# Shaping a nanobody against a DUF86 domain-containing protein

Target sequence: MTDIRQALTEKYGERTVTSLDDFLEHTGMAARLVAVGRDRFFADEFVMLAAEAVAIRLGESINRMDKNFLGDHGHLGLRPILSARHVIAHGYDIIDHEVLWDAYTNDLPPIASAVRRLLDVPEPESATAATLPTS

Starting nanobody (VHH): DVQLVESGGGVVQPGGSLRLSCVASGYDVGDAAHGWYRQAPGKEREKVAHIRFSGSTDYADSAKGRFTISRDESKNTVYLQMNSLRPEDTAAYYCRAASFFGISSYWGQGTLVTVSS

Backbone model:
Amino acid sequence: MTDIRQALTEKYGERTVTSLDDFLEHTGMAARLVAVGRDRFFADEFVMLAAEAVAIRLGESINRMDKNFLGDHGHLGLRPILSARHVIAHGYDIIDHEVLWDAYTNDLPPIASAVRRLLDVPEPESATAATLPTS
Amino acid sequence: DVQLVESGGGVVQPGGSLRLSCVASGYDVGDAAHGWYRQAPGKEREKVAHIRFSGSTDYADSAKGRFTISRDESKNTVYLQMNSLRPEDTAAYYCRAASFFGISSYWGQGTLVTVSS
């Protein structure tokens, strides 16, 4: 059923719904990146660069959403991700990869599940090791 | 400006308890992950406790069962309750905040804990 998507589109605009879809797509990428295992996540510079890029895109997806949507749906847990993006704009730091790994493995999955429930989208099948290019 | 100010350290006898406080300003504690770290003289700094955005926690083996990290969003403060203290817990204790994904992080100036007879 697409009733939820149509209602969200009518209330908050199409951009919010497509941004929610983009958000979920990038959470899928994050899951695949951590599925390579901790050792490869920290050792493979391309995996790490991809993980950093995905983190930025997750924040950008939320930034494109309607402000009233974000206010009405605080229970999804999107605000800390958006707030992290704003901190980047004011300070230049090297991303802490231990925190990135912990966020992808422990904090992001429940947020992704909450967004899937909102959109009435089934949970993805079990993640397997990603077929990423080896360097 | 982000600031973290630790307090609650002091001198305590073995078996005693202390509660450390980390008052945050410039951000909401609910928007960051937090950890307590310690550094004893001549040793490397080590993480003892961590609290995630969700509120779930992790502890170093040396702290499990004795230390509890918590946060109070209404006071914008992170706590470390330390029970059954031992002389080897003697160290400078530091609060750390990290934004989601670790894009930036901040340290407090530390508070000293001394456990001795």
């Amino acid at each position: 059923m697409t009733d939820i998507r149509q209602a969200l589109t009518e209330k908050y605009g199409e951009r919010t719904v497509t941004s929610l879809d983009d958000f979920l797509e990038h959470t899928g990428m994050a899951a695949r990146l951590v599925a390579v295992g901790r050792d490869r996540f920290f050792a493979d510079e391309f995996v790490m660069l991809a993980a950093e890029a995905v983190a930025i895109r997750l924040g950008e997806s939320i930034n494109r959403m309607d402000k009233n949507f974000l206010g009405d749906h605080g229970h999804l847990g999107l605000r800390p991700i958006l707030s992290a993006r704003h901190v980047i704009a004011h300070g230049y730091d090297i991303i802490d990869h231990e925190v990135l790994w912990d966020a992808y493995t422990n904090d992001l999955p429940p947020i992704a599940s909450a967004v899937r429930r909102l959109l009435d989208v089934p949970e993805p099948e079990s993640a397997t090791a990603a077929t990423l290019p080896t360097s | 400006d982000v600031q973290l100010v630790e307090s609650g350290g002091g001198v305590v006898q073995p078996g005693g308890s202390l509660r450390l406080s980390c008052v945050a300003s410039g951000y909401d504690v609910g928007d960051a992950a937090h950890g307590w770290y310690r550094q004893a003289p001549g040793k490397e700094r080590e993480k003892v406790a961590h609290i995630r955005f969700s509120g779930s926690t992790d502890y170093a083996d040396s702290a499990k069962g004795r230390f509890t990290i918590s946060r109070d969003e209404s006071k914008n403060t992170v706590y470390l309750q330390m029970n059954s203290l031992r002389p080897e817990d003697t160290a400078a204790y530091y609060c750390r905040a990290a934004s989601f994904f670790g894009i930036s992080s901040y340290w407090g100036q530390g508070t000293l804990v001394t456990v001795s007879s």

The site is mostly helical. Hydrophobic target residues such as L58, I81 and L100 occur alongside basic R79 and acidic D96, D102 and D107. Numbering runs sequentially along each chain, without an antibody scheme. All structures and binding effects here are computed, and none is measured. Each step edits the current lead, the best design so far.

## 1. S99->Y and I103->Y

Q: In the binder's CDR3, S99 rests on target A84, and I103 on target A84 and I88. What if both become tyrosine?

A: The pair is predicted to be neutral and is not kept. Y99 adds target V87, while Y103 adds target Y92 and I95 and hydrogen bonds to the backbone of A55 and I56. A longer reach need not bring a net gain.

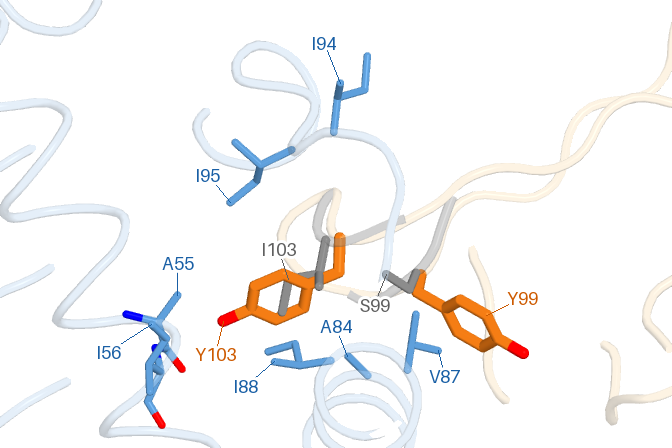
I103->Y and S99->Y, with old side chains gray, new ones orange, and target residues including A55, I56, A84 and V87 blue. Here and below, any dashes link polar atoms that lie close in one sampled model; the text goes by what most predictions agree on, which may be fewer bonds.

## 2. G102->H and I103->F

Q: Binder G102 shares a backbone hydrogen bond with target D96, and neighboring I103 touches target A84 and I88. How do histidine and phenylalanine fare?

A: They are predicted to be severely damaging and are dropped. No reliable bound arrangement emerges. The loop may need glycine's small size or flexibility, but this step cannot separate the edits.

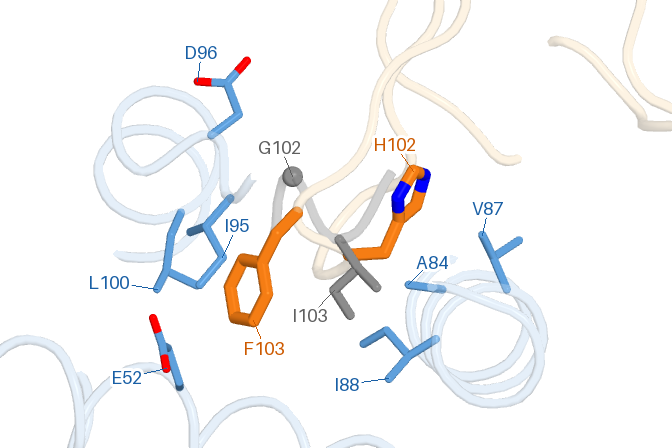
I103->F and G102->H near target A84, I88, I95 and D96.

## 3. V29->I and F53->P

Q: Binder V29 in CDR1 has no lasting target contact, while F53 in CDR2 lies against target P80 and D107. What do isoleucine and proline bring?

A: Together they are predicted to boost binding, and this becomes the current lead. I29 still lacks a stable contact, and P53 retains only target P80. Binder D31 gains a hydrogen bond to target S83, while binder R52 loses its packing against target D102. Proline may stiffen CDR2, though either edit could be responsible.

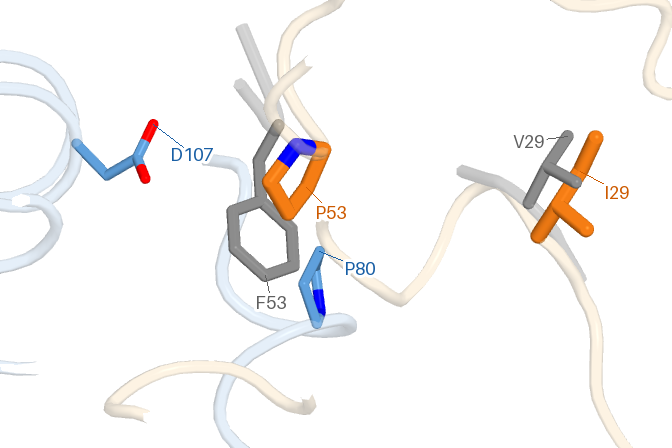
F53->P and V29->I, with target P80 and D107.

## 4. D31->Y and F100->D

Q: Binder D31 touches target R79 and hydrogen bonds to S83. In CDR3, binder F100 nestles among target P80, I81, A103, D107 and I111. What if the acid becomes a ring and the ring an acid?

A: The calculation strongly disfavors the pair, so the current lead stays. The variant cannot be placed with confidence. Burying aspartate in a largely nonpolar pocket beside target D107 is probably costly, and removing binder D31 may also matter.

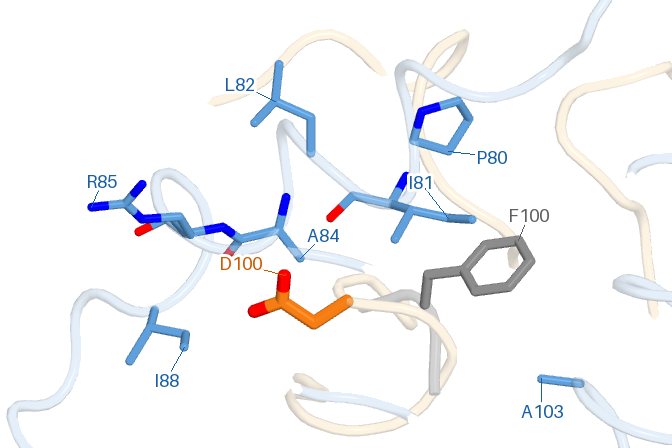
F100->D with target P80, I81, A84 and A103.

## 5. S54->R and S104->R

Q: Binder S54 in CDR2 grazes target D107, and S104 in CDR3 touches target I88 and hydrogen bonds to its backbone. What happens with arginine at both?

A: This is predicted to diminish binding and is discarded. R54 lies against target P110, and R104 hydrogen bonds to the backbone of target G91. Neither forms a salt bridge, so the new charges may shed water without enough return.

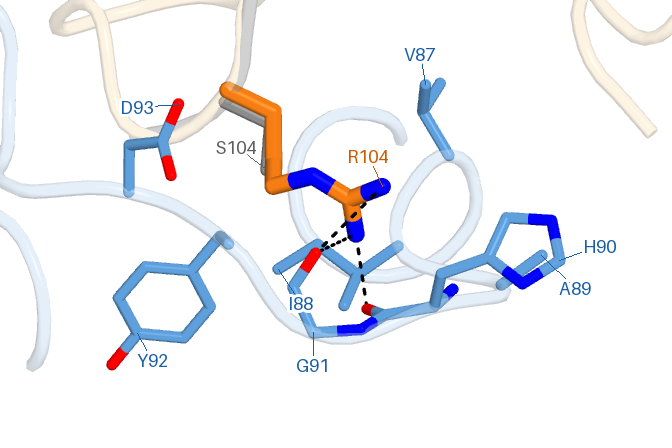
S104->R beside target V87, I88, G91 and D93.

## 6. A97->W and F100->N

Q: In CDR3, binder A97 makes no consistent target contact, while F100 occupies the pocket around target I81 and I111. What follows from tryptophan and asparagine?

A: The pair is predicted to be highly deleterious and is set aside. There is no trustworthy complex to inspect. Asparagine probably replaces the ring's packing poorly, although tryptophan could also distort the loop.

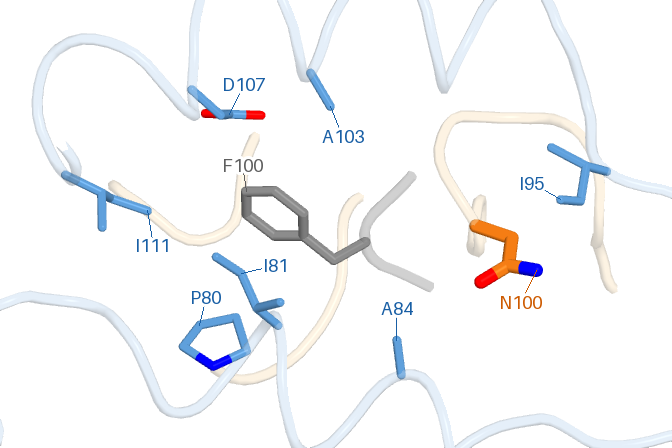
F100->N overlaid on the earlier design's pose, with target P80, I81, A103 and I111.

## 7. P53->V and G102->I

Q: Binder P53 meets target P80, and binder G102 pairs its backbone with target D96. What do branched side chains do here?

A: They are predicted to diminish binding sharply, and neither is kept. The binding geometry is left uncertain. Both replacements of G102 so far accompany large losses, suggesting a need for glycine, but each comes with another edit.

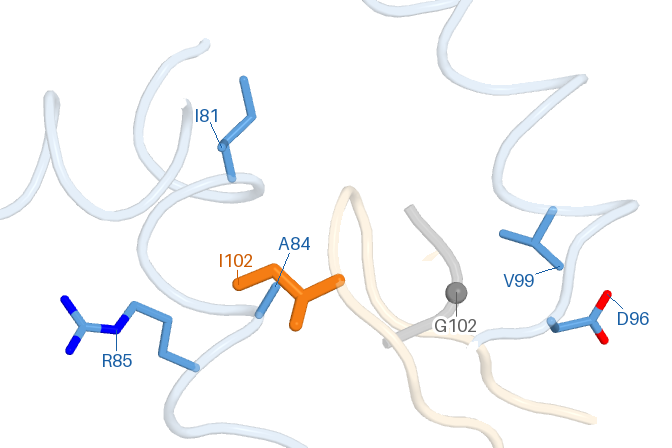
G102->I superimposed on the earlier design's pose, with target A84, D96 and V99.

## 8. S56->R and I103->F

Q: Binder S56 in CDR2 has no regular partner, and I103 now touches target A84 and I95. What about arginine and phenylalanine?

A: The combination is predicted to be advantageous and becomes the current lead. R56 forms salt bridges with target D102 and D107 and touches N106. F103 spreads across target E52, A55, I56, I88 and I95.

Binder R52 switches its salt bridge from target D102 to D107, binder D58 no longer sits near the like charge of target D102, and binder F101 gains a backbone hydrogen bond with target L100. Better charge matching and broader packing may both contribute. Since F103 is accommodated here, G102->H looks the likelier cause of the loss in step 2.

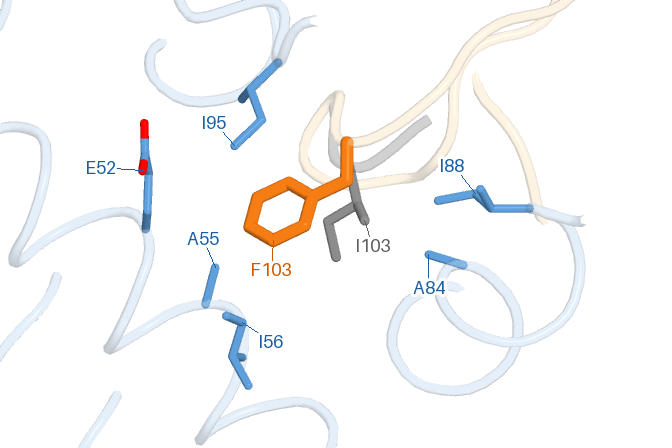
I103->F among target E52, A55, I56, I88 and I95.

## 9. R96->Y

Q: Binder R96 in CDR3 forms a salt bridge with target D96. What does tyrosine change?

A: It is predicted to be tolerated, without gain, so arginine stays. Y96 hydrogen bonds to the same aspartate, perhaps compensating for the lost bridge.

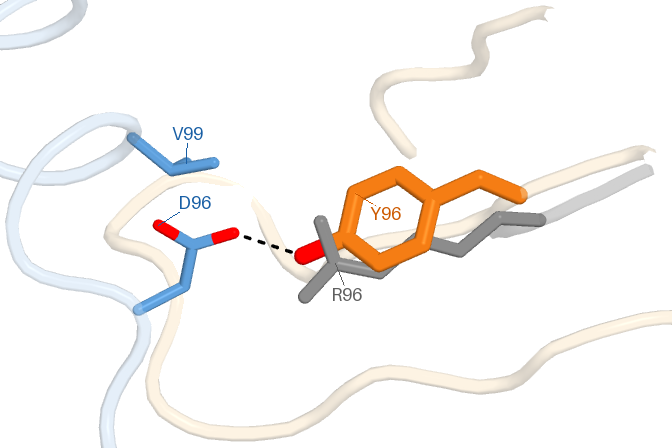
R96->Y with target D96 and V99.

## 10. R52->Q and F100->L

Q: Binder R52 touches target A103 and bridges to D107, both part of the pocket holding binder F100. How do glutamine and leucine compare?

A: They are strongly disfavored by the calculation and are dropped. Q52 hydrogen bonds to target D102 but cannot form a salt bridge, and L100 misses target I111. The bridge from binder D28 to target R79 also goes, as does binder F101's backbone bond. Lost charge, poorer pocket filling or both may be responsible.

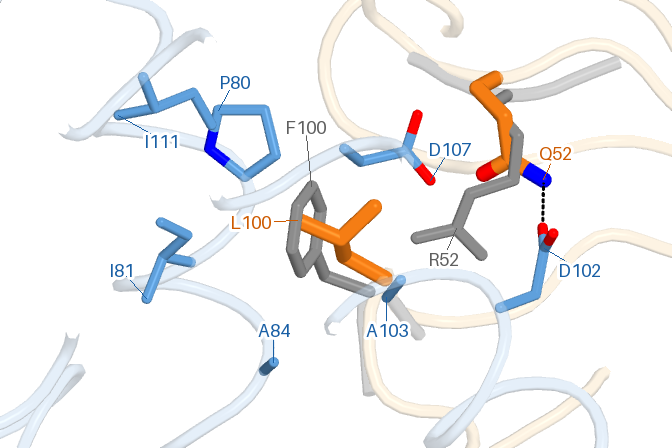
F100->L and R52->Q with target P80, D102, D107 and I111.

## 11. A98->S and S104->R

Q: In CDR3, binder A98 just brushes target V99, and binder S104 rests on target I88. What do serine and arginine do?

A: The effect is predicted to be neutral, leaving the current lead unchanged. S98 remains a glancing contact, while R104 meets target V87, D93 and the backbone of G91. This hints that S54->R drives the loss in step 5, though the backgrounds differ.

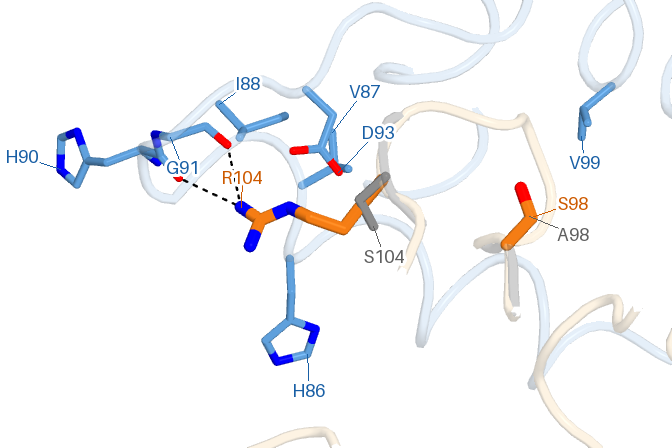
S104->R and A98->S with target V87, G91, D93 and V99.

## 12. D28->E and P53->L

Q: Binder D28 in CDR1 forms a salt bridge with target R79, and binder P53 sits against target P80. What if both side chains lengthen?

A: The result is predicted to be very damaging and is not adopted. E28 loses stable contact despite keeping its charge, while L53 still meets P80. Binder R52 shifts from target D107 to D102, and binder R56 loses its bridge to D102. Either edit may disturb a finely positioned charge network.

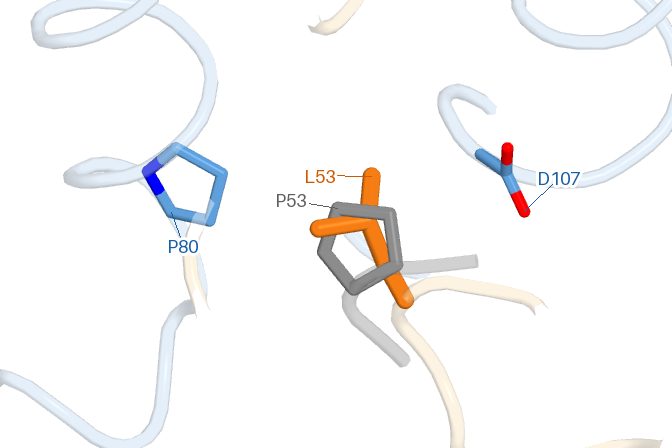
P53->L beside target P80 and D107.

## 13. Y106->F

Q: Binder Y106 in CDR3 leans on target V87 and hydrogen bonds to its backbone. What happens without the hydroxyl?

A: Its removal is predicted to be tolerated but brings no advantage, so tyrosine remains. F106 contacts target H90 instead, suggesting that the hydrogen bond is replaceable.

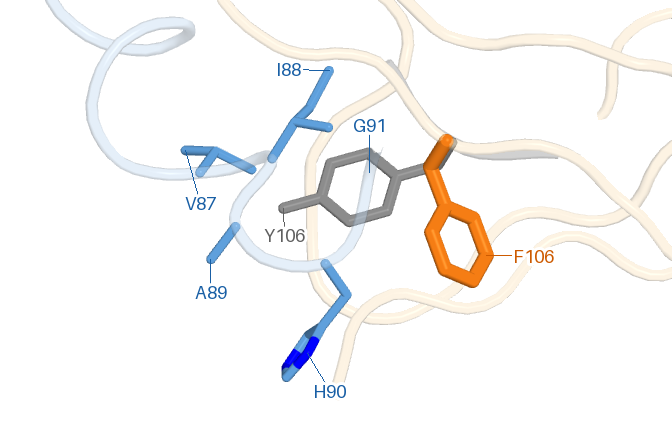
Y106->F near target V87 and H90.

## 14. F100->S

Q: Binder F100 still contacts target P80, I81, A103, D107 and I111. How does serine fare there?

A: It is predicted to diminish binding greatly and is discarded. S100 hydrogen bonds to the backbone of target P80, but the ring's packing and binder F101's backbone bond disappear. This edit isolates position 100, and an underfilled pocket would also fit the losses with aspartate, asparagine and leucine.

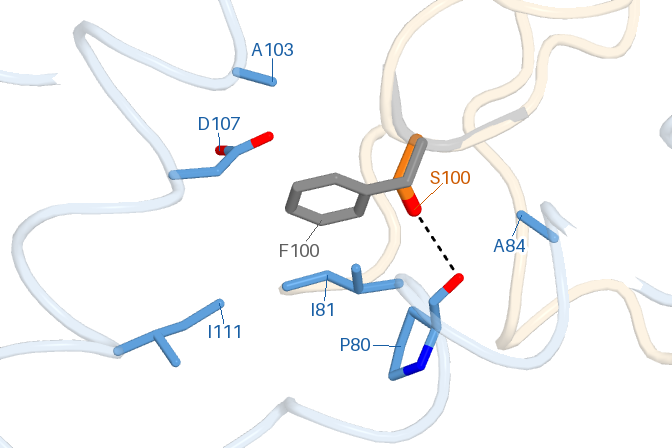
F100->S among target P80, I81, A103, D107 and I111.

## 15. A98->Y

Q: Binder A98 only skims target V99. What does tyrosine do in its place?

A: The edit is predicted to be beneficial and is kept. Y98 settles against V99, and binder Y27 gains contact with target V87, although binder D31 loses its hydrogen bond to target S83. The ring probably spans a gap that alanine and serine leave open.

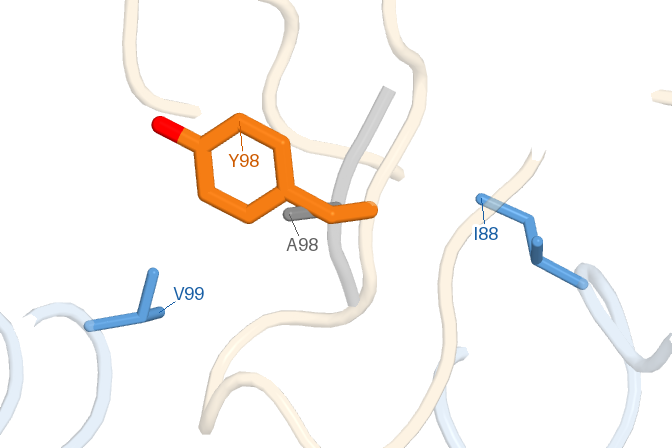
A98->Y with target I88 and V99.

## What the target asks of a binder

The best design carries V29->I, F53->P, S56->R, A98->Y and I103->F. It is predicted to bind far better than the start, with a confidently modelled interface.

Final sequence: DVQLVESGGGVVQPGGSLRLSCVASGYDIGDAAHGWYRQAPGKEREKVAHIRPSGRTDYADSAKGRFTISRDESKNTVYLQMNSLRPEDTAAYYCRAYSFFGFSSYWGQGTLVTVSS

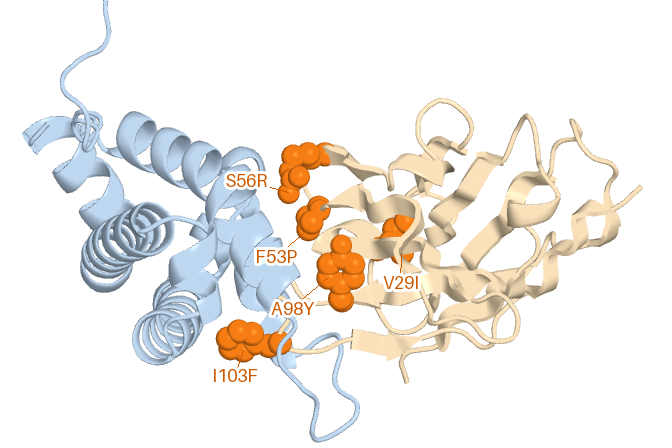
The final complex, with the target pale blue, the binder pale orange and side chains that differ from the start as orange spheres.

The predictions favor an aromatic CDR3. Binder F100 fills the pocket around target I81 and I111, and binder Y98 covers target V99, each supported by a single edit. Binder F103 lies across target A55, I56 and I95, while binder F101, never varied, reaches target L58, L100 and Y104.

Around this core they favor matched charges: binder D28 and D31 facing target R79, binder R52 and R56 facing the acidic patch of target D102 and D107, and binder R96, or a tyrosine there, facing target D96. Binder positions 104 and 106 appear more forgiving.

The calculations argue most clearly against small or polar replacements for binder F100. Less certainly, because the edits come in pairs, they also argue against enlarging binder G102, replacing P53 with a branched side chain, lengthening D28 or removing the charge of R52.